A phenylalanine juts from a helix of the target, a methyltransferase FkbM domain-containing protein from Bacteroidota, amid a hydrophobic surface fringed with lysines.

The target sequence: MKSIRKLLVKLFGINTYLKIVSKIYIFLVKNGCLKKKYPEIFNLKNIVKQDFVCIDIGANLGYYSYFMSKYAGKNGKLYSVEPIPMFANIWKSNMKSSDTNYKLFQVALGGENKTVQMGIPERDGVLRHGLTKITSSAEEKYVSFFDVEMKIPDELFADLTKIDFIKCDVEGYESIVFDNFKKLISKHRPLVQTELSGIENRLHVIELFKEMNYSVNVLEDEKLIPISENDIKLVDKDFYFIPQN

The starting minibinder, 72 residues long: MKTLVFMFFETPEGEEIVVPFTGEGLPEFDSIDEFEEFIKKNPDAKKALNRAMSLFKSGEADLVDIEVFRID

Co-folded model of the target and the binder:
Amino acid sequence: MKSIRKLLVKLFGINTYLKIVSKIYIFLVKNGCLKKKYPEIFNLKNIVKQDFVCIDIGANLGYYSYFMSKYAGKNGKLYSVEPIPMFANIWKSNMKSSDTNYKLFQVALGGENKTVQMGIPERDGVLRHGLTKITSSAEEKYVSFFDVEMKIPDELFADLTKIDFIKCDVEGYESIVFDNFKKLISKHRPLVQTELSGIENRLHVIELFKEMNYSVNVLEDEKLIPISENDIKLVDKDFYFIPQN
Amino acid sequence: MKTLVFMFFETPEGEEIVVPFTGEGLPEFDSIDEFEEFIKKNPDAKKALNRAMSLFKSGEADLVDIEVFRID
């Protein structure tokens, strides 16, 4: 079945596939399914309270955005960041029913306000839309290019009067994002949930949050528990940074 | 044009269970509300999703993948 899947994706078109699949997944999660497979999205109800101001960085197809907005409610606010046009369009369709005040920024986050080129990597003759990144690796082949505005997160979100929760997943670029978000994170003290792929990226971000007096946790059996230094490299799930003030 | 949707479940023993979900003339949904209205009005889609939820709640299997196929 997996080899048939690869063939049919080529024939079917990735945009239509993702539009349908994203809605099935949101529907199933909304009805209490997939909790063992995706426990972290189910934990959002324990983190996001009514009236929260939330930021979703690397919002993708809107899985986290949808449930963050649901729990923040109509007086909450959601700011989502997704540079990829196809993902942003599907995000909009998935968020259309939400009554939360939301805004989508179709930008990349980084250390400069400038236009950058993003590319979609090709590996083994297959486009890897989930691995779209700023074209900075000489070792990767890129087959589609588009221009995206890069924004500095401390400047983009400077006018917010609070930030309660941040979700981040930018495929190994988190260190760059958080290096340029320190001012507002230190000021507002949000809980931060983030994917951290790549050992150098992971260790850098962990040290950054420790310097801001945050504890380092993971979700285990529906609870956020501290993780030891010896286990950091072995984590295969999201990190939760909890402010210690 | 016919669109076929399959939901793939895996038991703890690694066995695959396939739940078909078929909707002739399946629209491109512009919102979650449109998708939910489609489910309410389409008995086959409703049966498939109820079967998927039953497999999950019974602990019989976990959803591992969703595949979408267009048939000309």

That ring is target Phe27, and both binder helices close around it. The binder's third strand runs along the target's N-terminal region, while the loop leading into its first helix approaches target Lys19 and Lys96. All structures and binding outcomes here are computed predictions, with nothing measured at the bench. Each mutant is made from, and compared with, the best design so far, the incumbent.

## Glu36 to Lys

The Glu36 to Lys mutant's predicted affinity sinks far below the incumbent's. On the binder's first helix, the glutamate lies against target Phe27 and forms a salt bridge with target Lys30. Lysine would set like charges face to face, which is the likely trouble, although the mutant cannot be placed reliably enough to read its contacts.

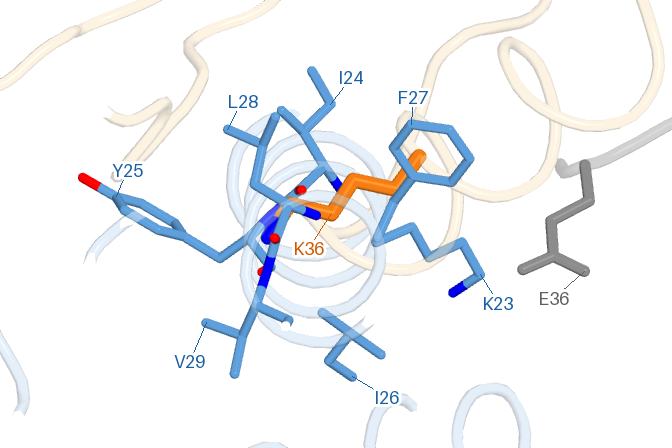
Glu36 to Lys, laid onto the earlier design's pose near target Lys23, Ile26 and Phe27, with the old side chain gray, the new one orange and target residues blue. These views use one predicted model apiece and draw its polar contacts as dashes; the description keeps to bonds found in a majority of the models.

## Ile32 to Leu

With Ile32 swapped to Leu, the binder is predicted to hold the target about as firmly. Either isomer, on the first helix, nestles among target Lys23, Ile26, Tyr66 and Asn94, so this niche seems indifferent to where the side chain branches. Binder Glu67 loses its packing against target Arg5, and the incumbent stays.

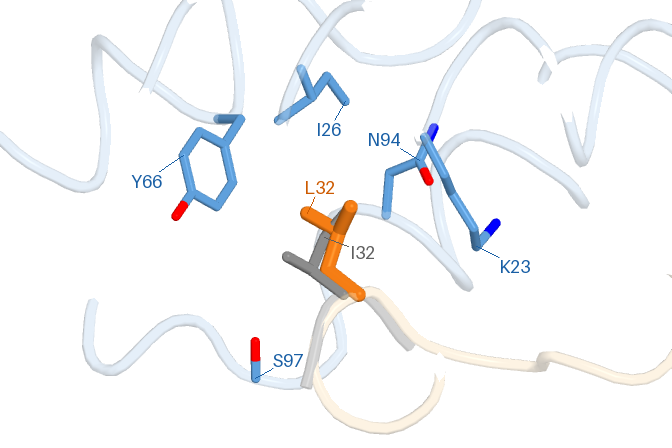
Ile32 to Leu among target Lys23, Ile26, Tyr66, Asn94 and Ser97.

## Asp62 to Glu

Versus the incumbent, Asp62 to Glu is expected to bind about equally well. This third-strand aspartate only grazes target Lys36, and the longer glutamate finds no lasting partner. Elsewhere, binder Phe56 picks up target Leu28, while binder Glu67 loses its salt bridge to target Arg5. The swap is not kept.

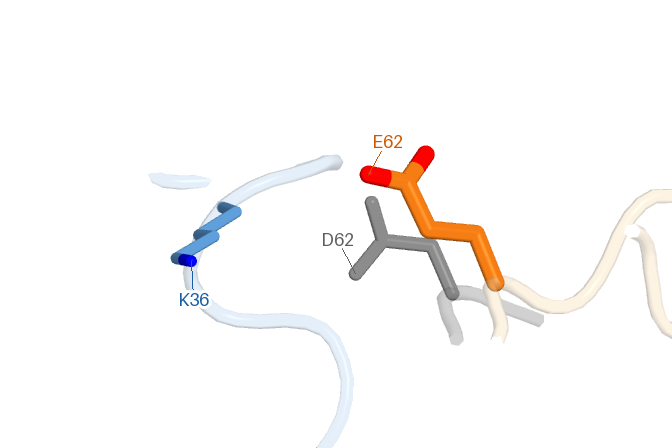
Asp62 to Glu, shown with target Lys36.

## Glu16 to Phe

Given Glu16 to Phe, computed binding stays level. The second-strand glutamate just brushes target Met1, and the ring settles against nothing on the target, so the position probably lies too far out to use a hydrophobe. The bridge from binder Glu67 to target Arg5 again goes without evident cost. The incumbent stands.

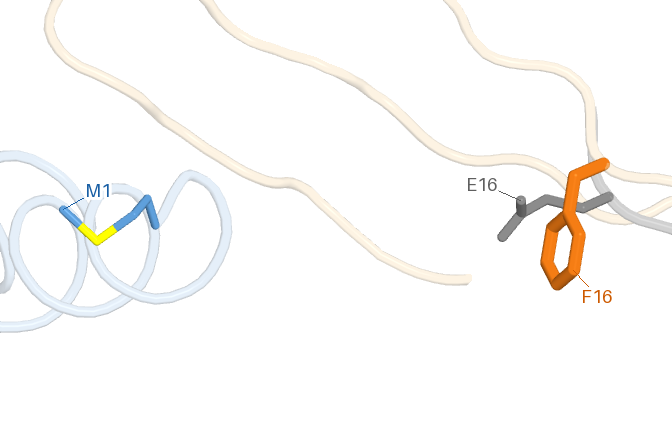
Glu16 to Phe, shown with target Met1.

## Phe69 to Ile

The Phe69 to Ile mutant's modelled affinity stays close to the incumbent's. Near the end of the third strand, both side chains rest on target Leu8. An aliphatic group apparently covers that leucine as adequately as a ring does, and the swap is set aside.

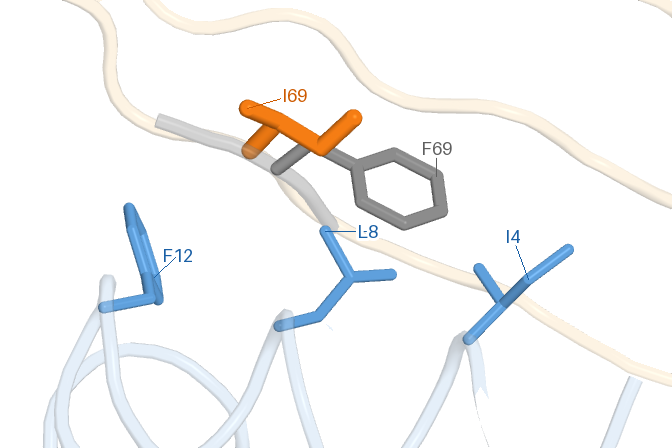
Phe69 to Ile beside target Ile4, Leu8 and Phe12.

## Phe69 to Tyr

With Phe69 swapped to Tyr, the binder is predicted to grip more firmly, and this becomes the incumbent. Tyrosine meets target Leu8 just as phenylalanine and isoleucine do, so the local contact does not explain the gain. The differences lie in the loop: binder Pro27 gains target Thr16 and Ile20, and binder Asp30 hydrogen bonds to target Ser93, while binder Glu28 loses its salt bridge to target Lys19. The binder may be seated a little differently.

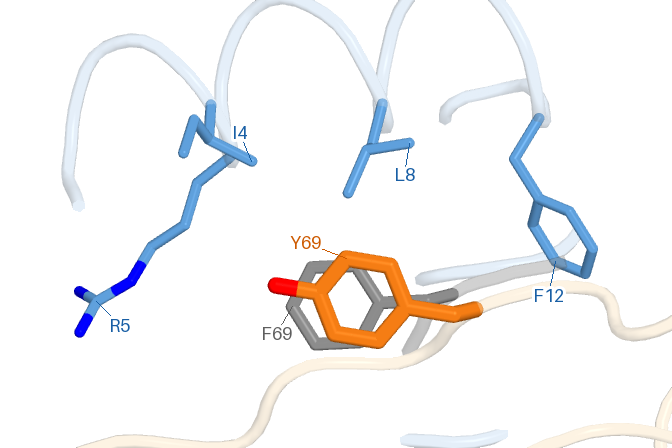
Phe69 to Tyr beside target Ile4, Arg5, Leu8 and Phe12.

## Asp30 to Asn

Against the new incumbent, Asp30 to Asn is predicted to bind worse. The loop aspartate hydrogen bonds to target Ser93 and pairs with the charge of target Lys96, whereas asparagine merely skims those residues and target Lys19. Binder Leu26 also leaves target Ile20. Since the side chains are nearly the same shape, the missing charge is the probable cause, and Asp30 stays.

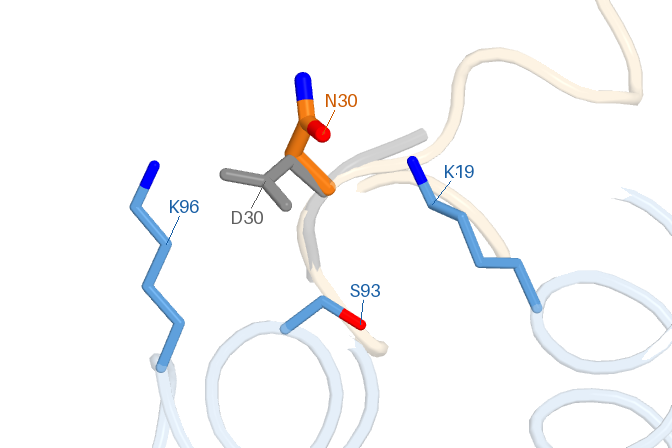
Asp30 to Asn with target Lys19, Ser93 and Lys96.

## Ser31 to Tyr

Given Ser31 to Tyr, computed binding drops steeply. Tyrosine still leans on target Lys96, as serine does, but its neighbours suffer: binder Asp30 loses its hydrogen bond to target Ser93 and its bridge to target Lys96, and binder Ile32 parts from target Asn94. The rigid ring plausibly pries this stretch out of place. A new salt bridge from binder Asp62 to target Lys36 does not compensate, and the swap is dropped.

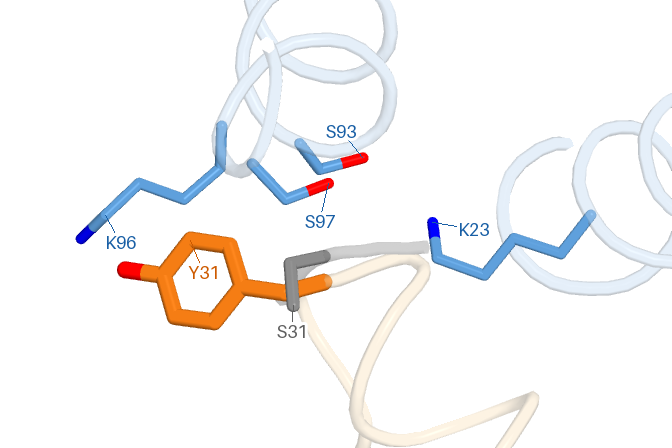
Ser31 to Tyr with target Lys23, Ser93, Lys96 and Ser97.

## Phe56 to Leu

The Phe56 to Leu mutant's predicted affinity rises far above the incumbent's. From the second helix, phenylalanine lies along the target loop at Cys33, Leu34 and Lys35. Leucine keeps target Cys33 and Leu34 but trades Lys35 for Leu28. Next door, binder Lys57 now touches target Cys33 and hydrogen bonds to the backbone of target Asn31, suggesting that the smaller side chain lets the helix settle closer. Binder Leu26 and Pro27 lose target Ile20. Leu56 is carried forward with Tyr69.

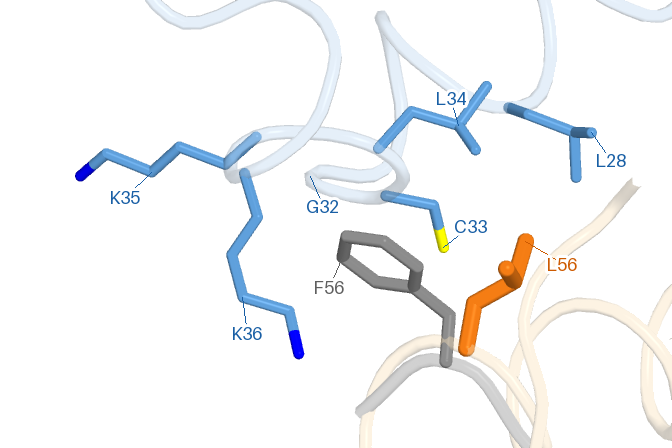
Phe56 to Leu beside target Leu28 and the stretch from Gly32 to Lys36.

## Lys57 to Thr

With Lys57 swapped to Thr, the modelled hold on the target is about as firm. Threonine gives up the hydrogen bond to target Asn31 and hardly reaches target Cys33, while binder Leu26 regains target Ile20. The lysine's contacts are therefore unlikely to be the main source of the preceding gain. The incumbent is unchanged.

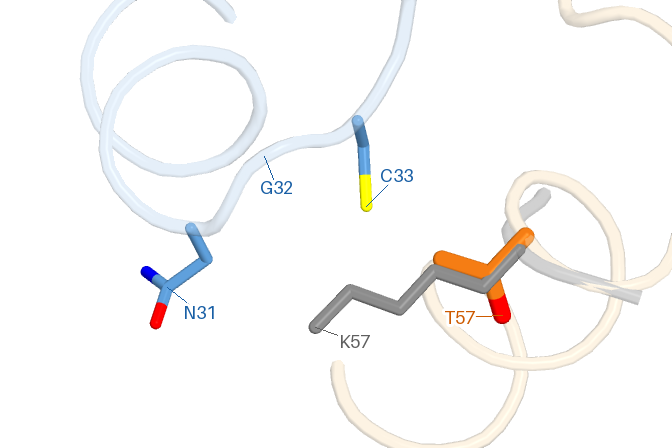
Lys57 to Thr near target Asn31, Gly32 and Cys33.

## Ser31 to Lys

Versus the incumbent, Ser31 to Lys is expected to bind about as well, and serine stays. Lysine keeps the contact with target Lys96 despite their like charges. Binder Asp30 gains packing against that same residue and binder Leu26 against target Ile20, while binder Asp33 loses its packing with target Ser97. So a long side chain can fit here, presumably if it bends aside in a way tyrosine cannot.

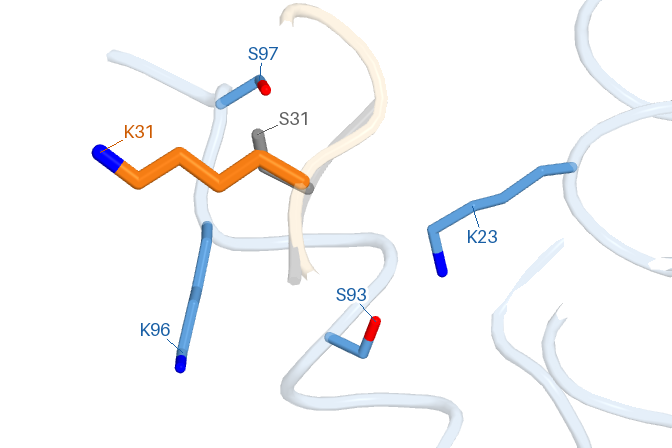
Ser31 to Lys with target Lys23, Ser93, Lys96 and Ser97.

## Phe29 to Val

Given Phe29 to Val, predicted binding rises. Both loop residues sit against target Lys23, but valine lacks the backbone hydrogen bond to target Lys19. That lysine instead forms a salt bridge with binder Asp30, and binder Leu26 meets target Ile20. The compact side chain may let the loop present its aspartate more favorably. Val29 joins the incumbent.

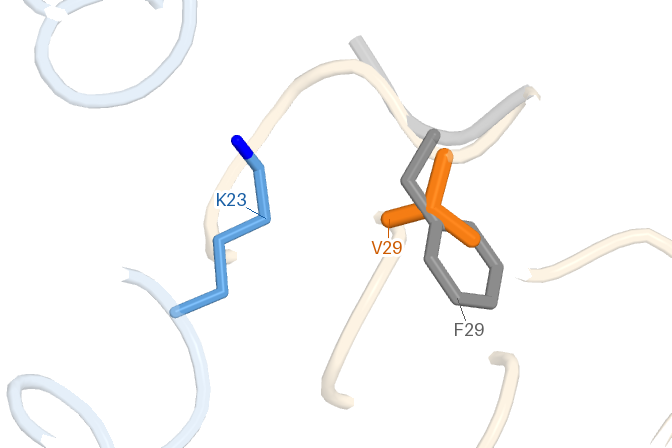
Phe29 to Val beside target Lys23.

## Phe35 to Met

The Phe35 to Met mutant's computed affinity stays level with the incumbent's. The first-helix phenylalanine spans target Lys23, Ile24 and Phe27, whereas methionine retains only Lys23. The contacts do not explain why shedding this packing costs so little. Phe35 remains.

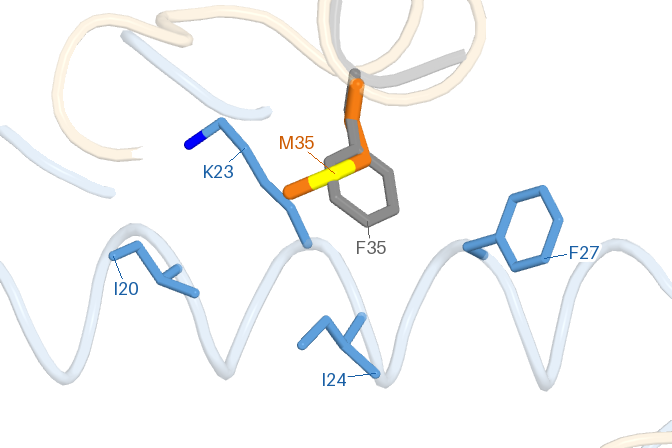
Phe35 to Met with target Ile20, Lys23, Ile24 and Phe27.

## Ile66 to Leu

With Ile66 swapped to Leu, the binder is predicted to hold on about as tightly. Both third-strand residues cover target Val21, Ile24 and Tyr25 and make a backbone hydrogen bond to target Tyr17, so either isomer seems to suit this greasy patch. Binder Phe8 slips off target Met1, and binder Asp33 loses a hydrogen bond to target Ser97. The swap is not kept.

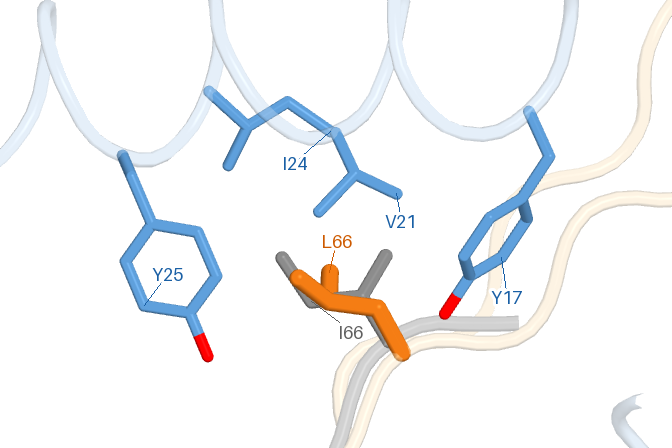
Ile66 to Leu among target Tyr17, Val21, Ile24 and Tyr25.

## Leu63 to Phe

Compared with the incumbent, Leu63 to Phe is expected to bind much the same. The ring inherits the leucine's contacts with target Tyr25 and Leu34, and the strand's backbone hydrogen bond to target Lys37 persists, though binder Phe8 loses target Met1. There appears to be room for extra bulk but no reward for it, and Leu63 stays.

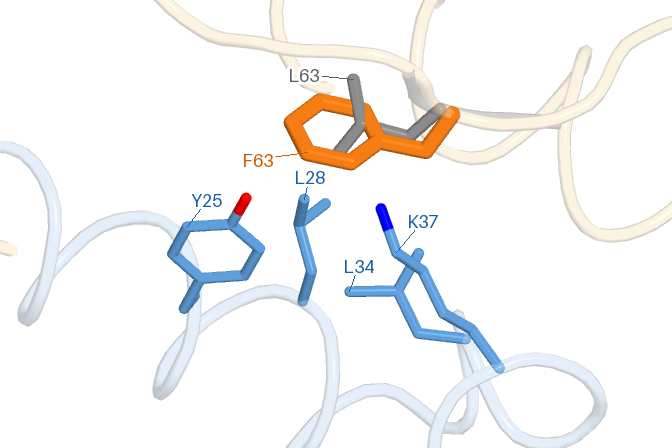
Leu63 to Phe with target Tyr25, Leu28, Leu34 and Lys37.

## What the target wants

The best design overall combines Phe29 to Val, Phe56 to Leu and Phe69 to Tyr. Its interface is confidently modelled, and it is predicted to bind far better than the start.

Its sequence: MKTLVFMFFETPEGEEIVVPFTGEGLPEVDSIDEFEEFIKKNPDAKKALNRAMSLLKSGEADLVDIEVYRID

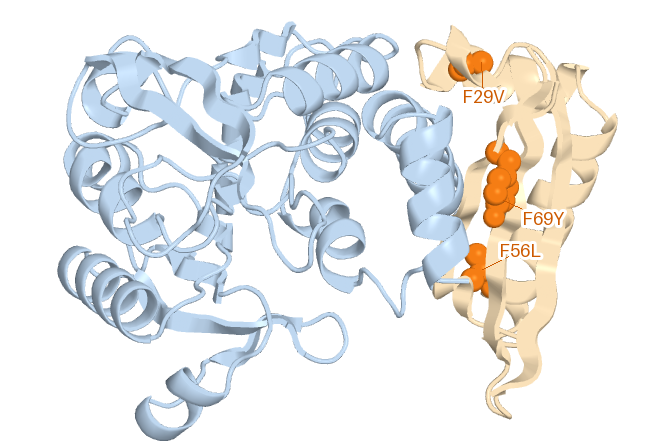
The whole final complex, with the target pale blue, the binder pale orange and the side chains that differ from the start as orange spheres.

The predictions favor a broad hydrophobic face. Binder Phe35, Ile39, Leu49 and Met53 surround target Phe27, and binder positions 32, 63, 66 and 68 extend the packing. Similar hydrophobes are tolerated at 32, 35, 63 and 66. The choice matters more at binder 56, where leucine facing target Leu28, Cys33 and Leu34 is strongly preferred to phenylalanine. Valine is likewise favored over phenylalanine at 29, and tyrosine over phenylalanine or isoleucine at 69.

At the lysine-rich rim, the predictions favor acids: binder Glu36 opposite target Lys30, and binder Asp30 between target Lys19 and Lys96. Binder position 31 accepts a small serine or a flexible lysine, and the swaps at 16, 57 and 62 make little difference. The things to avoid in the binder are a positive charge at 36, a neutral amide at 30 and a bulky ring at 31.